# Fitting a nanobody to a helical surface of a DUF7273 protein

Burying a surface that mixes hydrophobic, polar and acidic side chains poses a chemical problem: a binder must cover the nonpolar groups while compensating the polar ones for the water they lose. The target here, a DUF7273 domain-containing protein from Caudoviricetes, presents such a surface, mostly on helices.

Target sequence: MTREEIAYELVTCAIVAGRDFGHHEYARALRTQAEACLLGEGSIDDYLDLLESAEGNLTPTGITASHR

Starting nanobody: DVQLVESGGGLVNPGGSLRLSCAASGRGSSANNMGWFRQAPGKEREFVVAITWPGSTKDAVSLEGRFTISRDNAKNTVYLQINSLRPEDTAVYYCASRRGPDDDGLEDEDSYDYWGQGTLVTVSS

In silico complex, binder last:
Amino acid sequence: MTREEIAYELVTCAIVAGRDFGHHEYARALRTQAEACLLGEGSIDDYLDLLESAEGNLTPTGITASHR
Amino acid sequence: DVQLVESGGGLVNPGGSLRLSCAASGRGSSANNMGWFRQAPGKEREFVVAITWPGSTKDAVSLEGRFTISRDNAKNTVYLQINSLRPEDTAVYYCASRRGPDDDGLEDEDSYDYWGQGTLVTVSS
């Protein structure tokens, strides 16, 4: 994934975190990380680990969701 | 895969200060909420303080604000500053990690998935 693709997915997670789960501080932290990613700060691998964590933590239902 | 390593424990005089560190590493260590717990000889392990990934903190009211947590996300490290040390603060101090984003129950040791080995703080009586 490119930095742009990772940042887009992090922002998507931030929207879900804030609107669907009420985790407004977590959502703001995700947006901050997405911005840092686009600015070229930090390692791509660290942002990929963050994205994997965010997607797994924000599964919205009791349905067994596959994680990557 | 999360590994937590505490450091900074030792012998201190009453009224002194000490800073403990907890370095986190390994897969799944990103964006975690972190807590400090302690266990005195013959007592149950008890909650001290916690910090969320975004930076919000919760402390045990009984400790009168003498324990301050902070974090450095660039180093994936949390710190515990202990001030005005008393003999009853003698304990093994444990760092613990849990996944976000849920910030309910930060004081509940059963909500934490990963634990360090602990670092001993001894306050002379």
């Amino acid at each position: 994934m490119t930095r742009e693709e990772i940042a887009y997915e992090l922002v998507t997670c931030a929207i879900v975190a804030g609107r669907d789960f009420g985790h407004h501080e977590y959502a703001r932290a995700l947006r901050t990380q997405a911005e840092a990613c686009l600015l070229g700060e930090g390692s791509i691998d660290d942002y990929l680990d963050l994205l994997e964590s965010a997607e797994g933590n924000l599964t919205p239902t009791g349905i067994t969701a596959s994680h990557r | 895969d999360v590994q937590l390593v505490e450091s900074g424990g030792g012998l201190v005089n009453p009224g002194g200060s000490l800073r403990l560190s907890c370095a986190a590493s390994g897969r799944g260590s990103s964006a975690n909420n972190m807590g400090w717990f302690r266990q005195a000889p013959g007592k149950e392990r008890e909650f001290v303080v916690a910090i969320t990934w975004p930076g919000s903190t919760k402390d045990a009211v009984s400790l009168e604000g003498r324990f301050t947590i902070s974090r450095d996300n660039a180093k994936n490290t949390v710190y515990l500053q202990i001030n005005s040390l008393r003999p009853e603060d003698t304990a093994v101090y444990y760092c613990a990690s849990r996944r976000g984003p849920d910030d309910d129950g930060l004081e509940d040791e059963d909500s934490y998935d990963y634990w360090g080995q602990g670092t001993l703080v001894t306050v002379s009586s």

All structures and binding effects are computed, and none is measured. Residues are numbered sequentially along each chain, not by an antibody scheme. Each variant is compared with the parent sequence, meaning the best design at that point.

Initially, binder R27 in the CDR1 loop forms a salt bridge with target E52. In CDR2, W53 and P54 cover target Y26 and A29, while R99 and the G100 backbone in CDR3 hydrogen-bond to target N57.

## 1. P101S

Binder P101, in CDR3, rests against target H23, Y26 and N57. The serine variant is predicted to bind much more tightly and becomes the parent sequence. S101 still contacts H23 and Y26, and adds backbone and side-chain hydrogen bonds to H23. Elsewhere, the binder's A31 backbone gains bonds to target Y26 and N57, and its N32 to N57. Serine probably helps by supplying a hydroxyl and a backbone NH, both absent from proline.

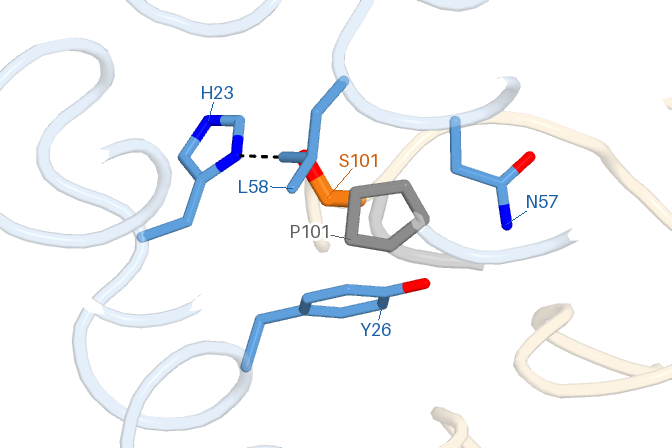
P101S, with the old side chain in gray, the new one in orange, and target H23, Y26, N57 and L58 in blue. Dashes in these pictures mark polar contacts in a single prediction; a bond that most other predictions lack is treated as absent in the text.

## 2. S101T

Threonine adds a methyl group to the binder serine that bonds to target H23. The calculation strongly disfavors it and yields no reliable binding arrangement. Since the hydroxyl is retained, crowding by the branched side chain is a plausible cause.

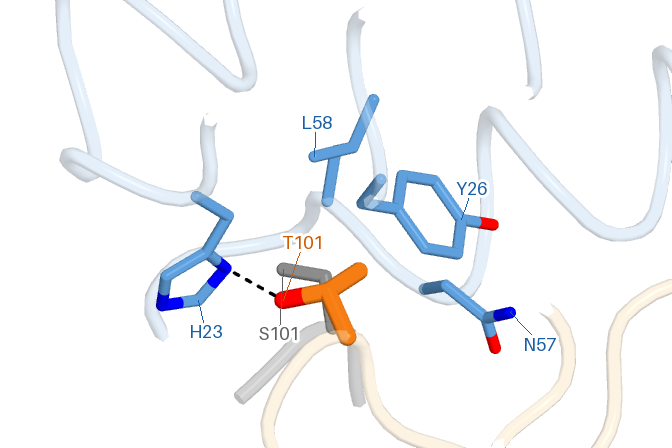
S101T beside target H23, Y26, N57 and L58.

## 3. A31H

Binder A31, in CDR1, bonds through its backbone to target Y26 and N57. With histidine the modelled interaction gets stronger, and the mutation is carried forward. The nanobody shifts, and H31 instead lies against target D49 and L50, hydrogen-bonding to D49. Binder D102 gains a bond to target H23, while binder S30 loses its contacts with L50 and S53, and N32 its bond to N57. A ring that can both donate to a carboxylate and cover a leucine may outweigh these losses.

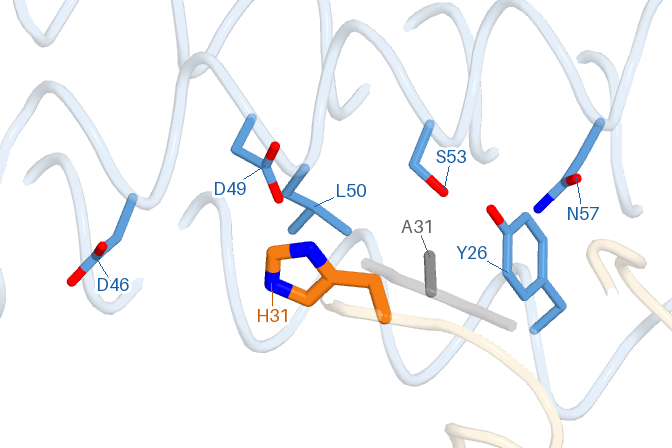
A31H among target Y26, D46, D49, L50, S53 and N57.

## 4. N32R

Binder N32, in CDR1, now has no lasting contact with the target. Arginine here is predicted to be very harmful. The complex cannot be modelled with confidence, so no particular contact can be blamed.

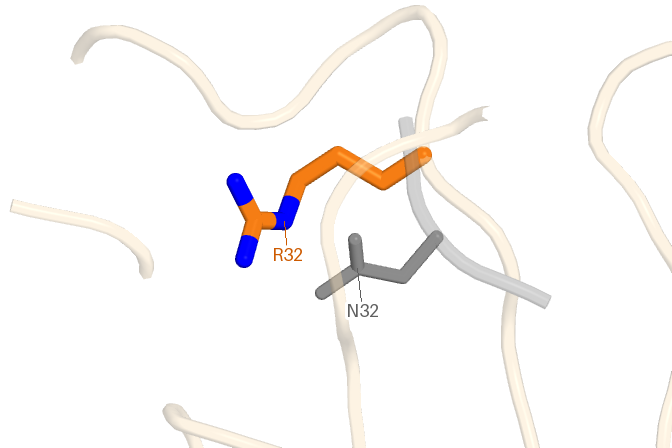
N32R, with no target residue near enough to draw.

## 5. G105Y

Binder G105, in CDR3, does not consistently touch the target. Predicted binding is essentially unchanged with tyrosine, and the parent sequence keeps glycine. The ring finds no partner, and the hydrogen bond between binder D102 and target H23 disappears without evident cost.

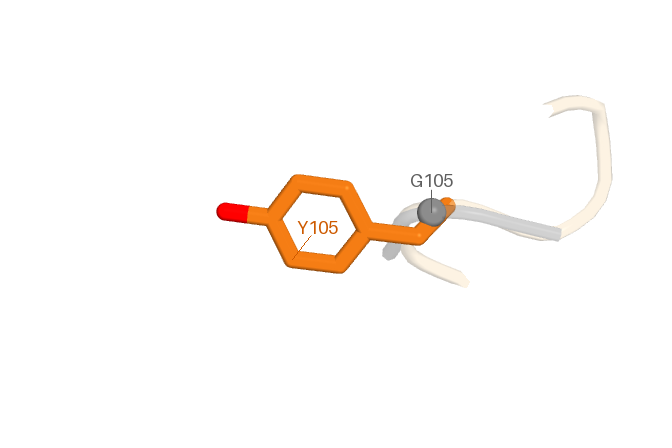
G105Y, with no target residue in drawing range.

## 6. S111G

Binder S111 is another CDR3 residue without a persistent target partner. The glycine variant is expected to be a stronger binder and becomes the parent sequence. G111 makes no steady contact either, so the interface does not explain the gain. Glycine may allow a more comfortable loop conformation.

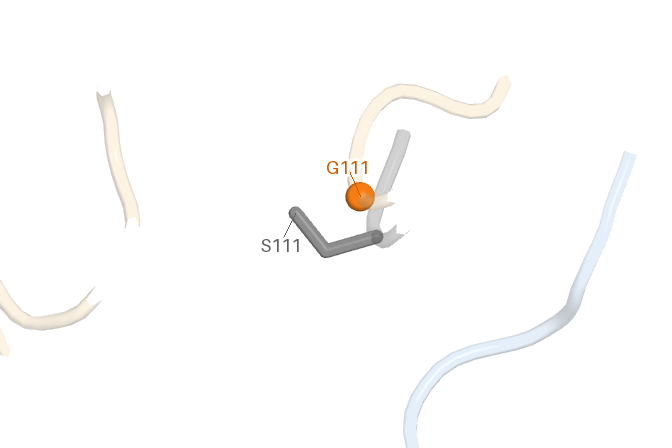
S111G, with no target residue close enough to show.

## 7. G105Y

Tyrosine replaces the noncontacting binder G105, this time alongside G111. The modelled interaction gets much weaker. Y105 remains unengaged, but binder D103 now approaches the similarly charged target E25, and binder P54 loses contact with target Y26. Because the parents in the two G105Y comparisons differ only at position 111, these sites may jointly shape the loop.

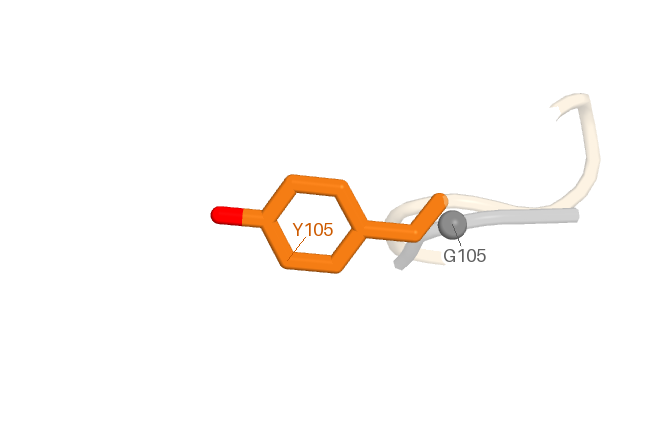
G105Y, with no target residue near enough to appear.

## 8. N32R

Binder N32, still lacking a steady partner, is changed to arginine in the G111 background. This variant is predicted to bind far more weakly. R32 forms salt bridges with target D46 and D49, but with the nanobody docked differently. Those charge pairs apparently cannot compensate for giving up the parent's arrangement.

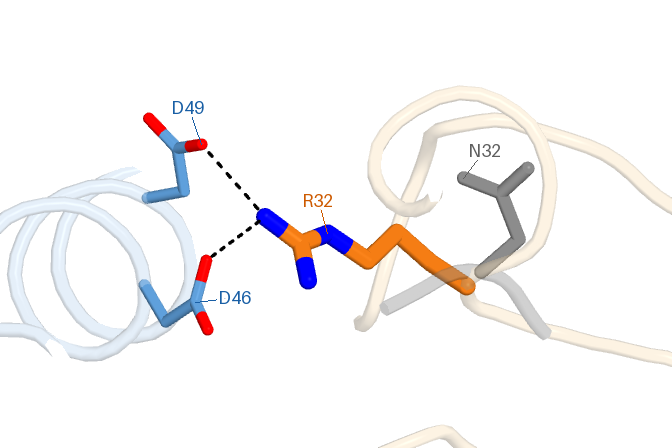
N32R near target D46 and D49, with the old binder superimposed on the new pose.

## 9. Y112N

Binder Y112, in CDR3, has no regular contact with the target. Asparagine is disfavored by the calculation. It makes no direct contact itself, although binder T52 and the S56 backbone gain hydrogen bonds to target E25. Binder D103 also nears E25, and P54 leaves target Y26, suggesting that repulsion and lost packing outweigh the new bonds.

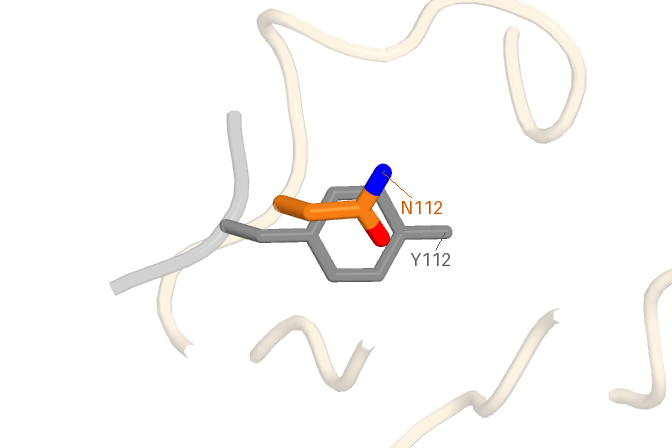
Y112N, with no target residue within drawing distance.

## 10. S56R

In the parent sequence, S56 of CDR2 hydrogen-bonds to target E25. The arginine variant is expected to be a much weaker binder. Despite its complementary charge, R56 only grazes E25. The short hydroxyl probably meets the carboxylate at a distance that the long arginine cannot easily match.

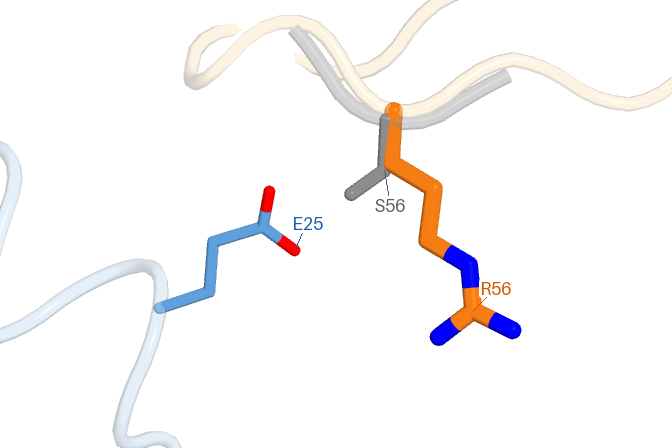
S56R next to target E25.

## 11. P54T

The ring of binder P54, in CDR2, sits against target E25, Y26 and A29. Threonine makes the modelled interaction far weaker. The nanobody moves, leaving T54 in marginal contact with A29. Binder R99 settles against target N57, but hydrogen bonds from binder S56, G100 and S101 to target E25, N57 and H23, respectively, are lost. Proline likely provides both a packing surface and the rigidity that aligns other contacts.

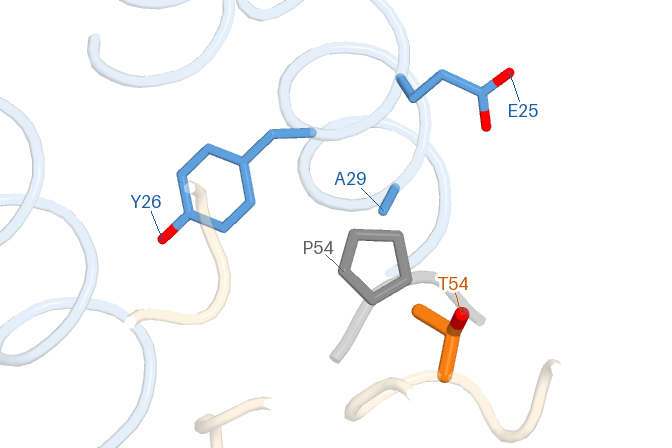
P54T with target E25, Y26 and A29.

## 12. D113Y

Binder D113, late in CDR3, holds no stable target contact. Tyrosine is strongly disfavored by the calculation and finds no steady partner either. Binder T52 gains a bond to target E25, and R99 and S101 make new contacts with target N57. Meanwhile, binder P54 loses its packing against Y26, G100 its bond to N57, and S101 its side-chain bond to H23. The damage therefore appears indirect.

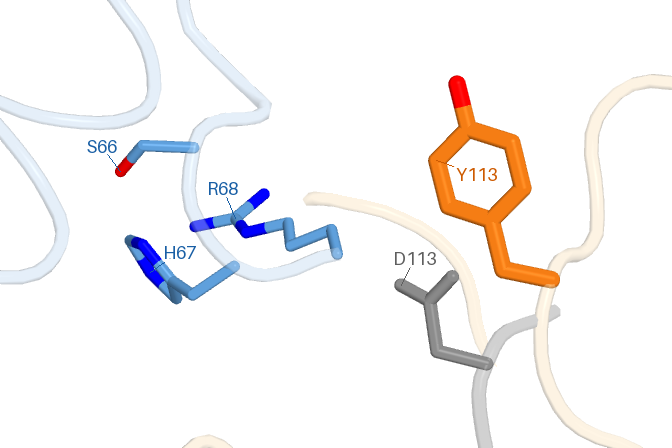
D113Y near target S66, H67 and R68.

## 13. D113K

Lysine reverses the charge of the same unengaged binder aspartate. The mutation is predicted to be highly harmful, and no dependable docking emerges. Together with the tyrosine result, this suggests that aspartate supports the loop's shape or charge balance, though the contacts establish neither.

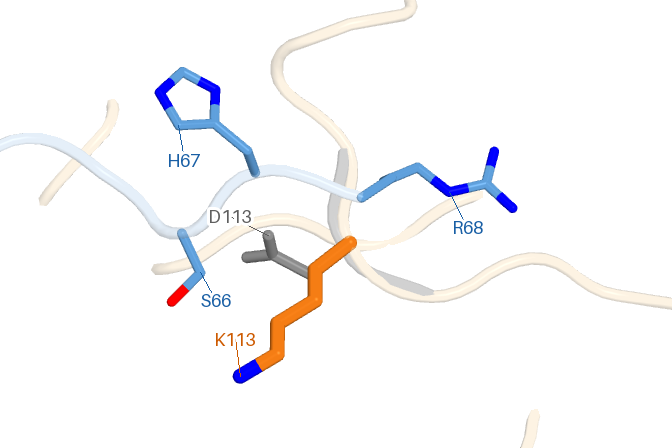
D113K superimposed on the earlier design's pose, near target S66, H67 and R68.

## 14. W53Y

Binder W53, in CDR2, spans target Y26, A29, L30, Q33 and L50. With tyrosine, the nanobody is predicted to bind more weakly. Y53 retains Y26, A29 and L50 but no longer reaches L30 or Q33. The smaller ring probably covers too little of this largely hydrophobic patch.

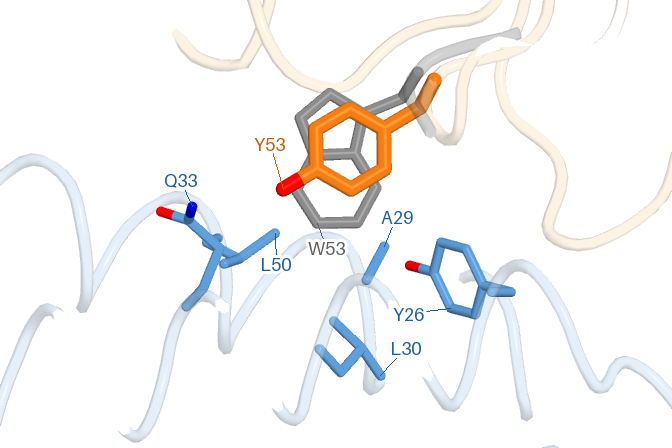
W53Y against target Y26, A29, L30, Q33 and L50.

## 15. W53E

Glutamate replaces the binder tryptophan covering that same patch. A far weaker binder is expected, and its placement on the target is uncertain. The likely penalty combines the loss of aromatic surface with the cost of burying a charge among nonpolar groups.

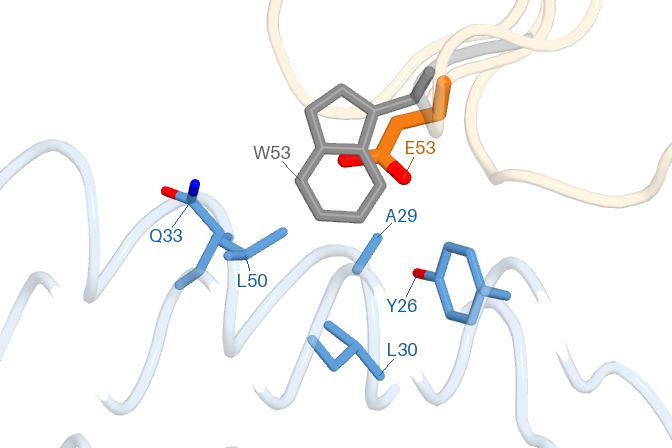
W53E superimposed on the earlier design's pose, with target Y26, A29, L30, Q33 and L50.

## 16. S101N

Binder S101 bonds to target H23 and nestles against H23 and Y26. The calculation heavily disfavors asparagine, giving no trustworthy complex. Hydrogen-bonding ability alone seems insufficient, perhaps because the amide is too bulky or reaches too far.

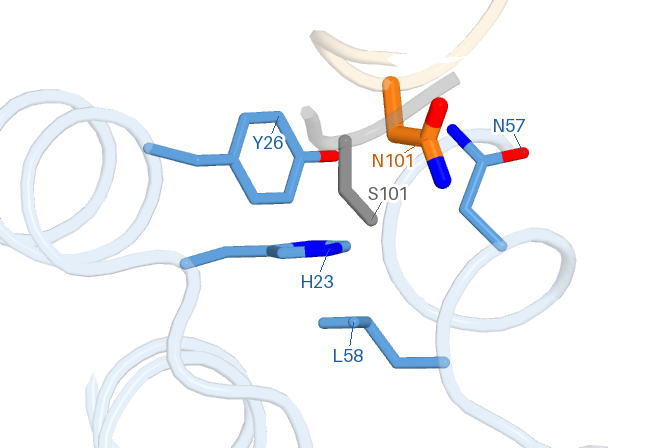
S101N alongside target H23, Y26, N57 and L58.

## 17. D102N

Binder D102, in CDR3, leans against target H23. Its neutral counterpart asparagine is predicted to weaken binding greatly, and no well-defined pose results. As the two side chains are similar in size, the carboxylate probably matters, either next to H23 or within the loop.

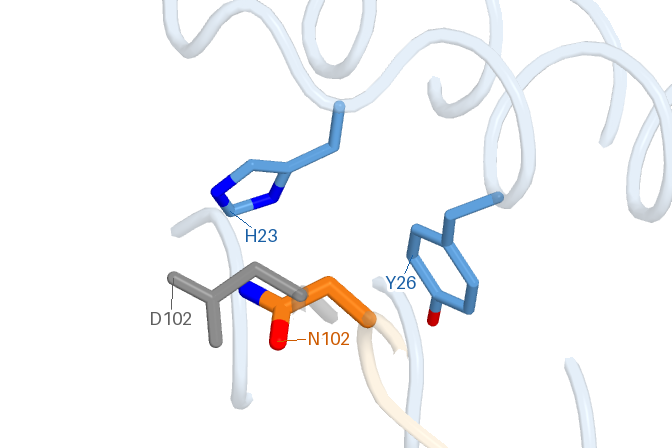
D102N beside target H23 and Y26.

## 18. S101I

Isoleucine takes the place of binder S101, the hydrogen-bonding partner of target H23. The modelled interaction becomes much weaker, with no convincing bound arrangement. Isoleucine lacks the hydroxyl and adds branched bulk, which fits the tight space suggested by threonine and asparagine.

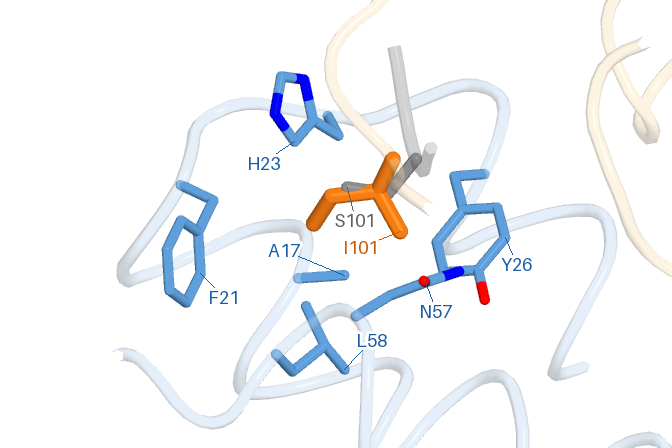
S101I among target A17, F21, H23, Y26, N57 and L58.

## The resulting design and the target's preferences

The best design carries P101S, A31H and S111G. It is predicted to bind much more tightly than the starting nanobody, and its interface is modelled with confidence.

Final sequence: DVQLVESGGGLVNPGGSLRLSCAASGRGSSHNNMGWFRQAPGKEREFVVAITWPGSTKDAVSLEGRFTISRDNAKNTVYLQINSLRPEDTAVYYCASRRGSDDDGLEDEDGYDYWGQGTLVTVSS

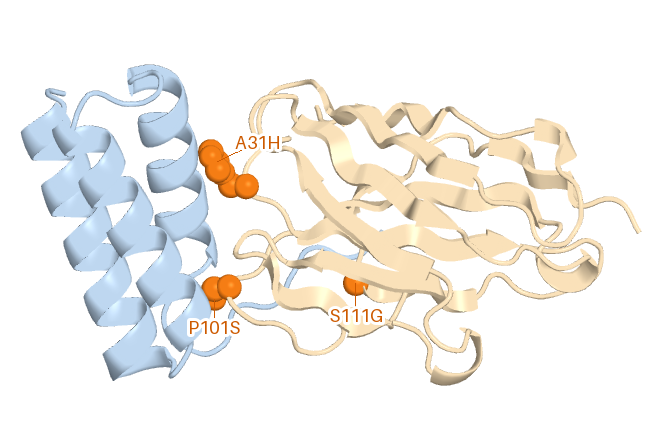
The final complex, with the target in pale blue, the binder in pale orange, and side chains that differ from the start as orange spheres.

The predictions favor a broad aromatic ring at binder position 53, where tryptophan covers target Y26, A29, L30, Q33 and L50, with a rigid proline beside it at 54. Around this core they favor closely fitted polar residues: serine at 101 and aspartate at 102 against target H23, serine at 56 for target E25, and histidine at 31 against target D49 and L50. Binder R27 and the G100 backbone complete the interface at target E52 and N57, although neither is tested by mutation.

Away from direct contact, the calculations favor glycine at binder position 111, with G105, Y112 and D113 retained. They disfavor replacing S101 with a larger, branched side chain, shrinking or charging W53, exchanging P54 for threonine, and neutralizing D102. Changes that bring binder D103 toward target E25 also accompany weaker predicted binding. Although the site is acidic, arginine at binder position 32 or 56 is predicted to be harmful, so an opposite charge appears to be no substitute for a side chain that fits.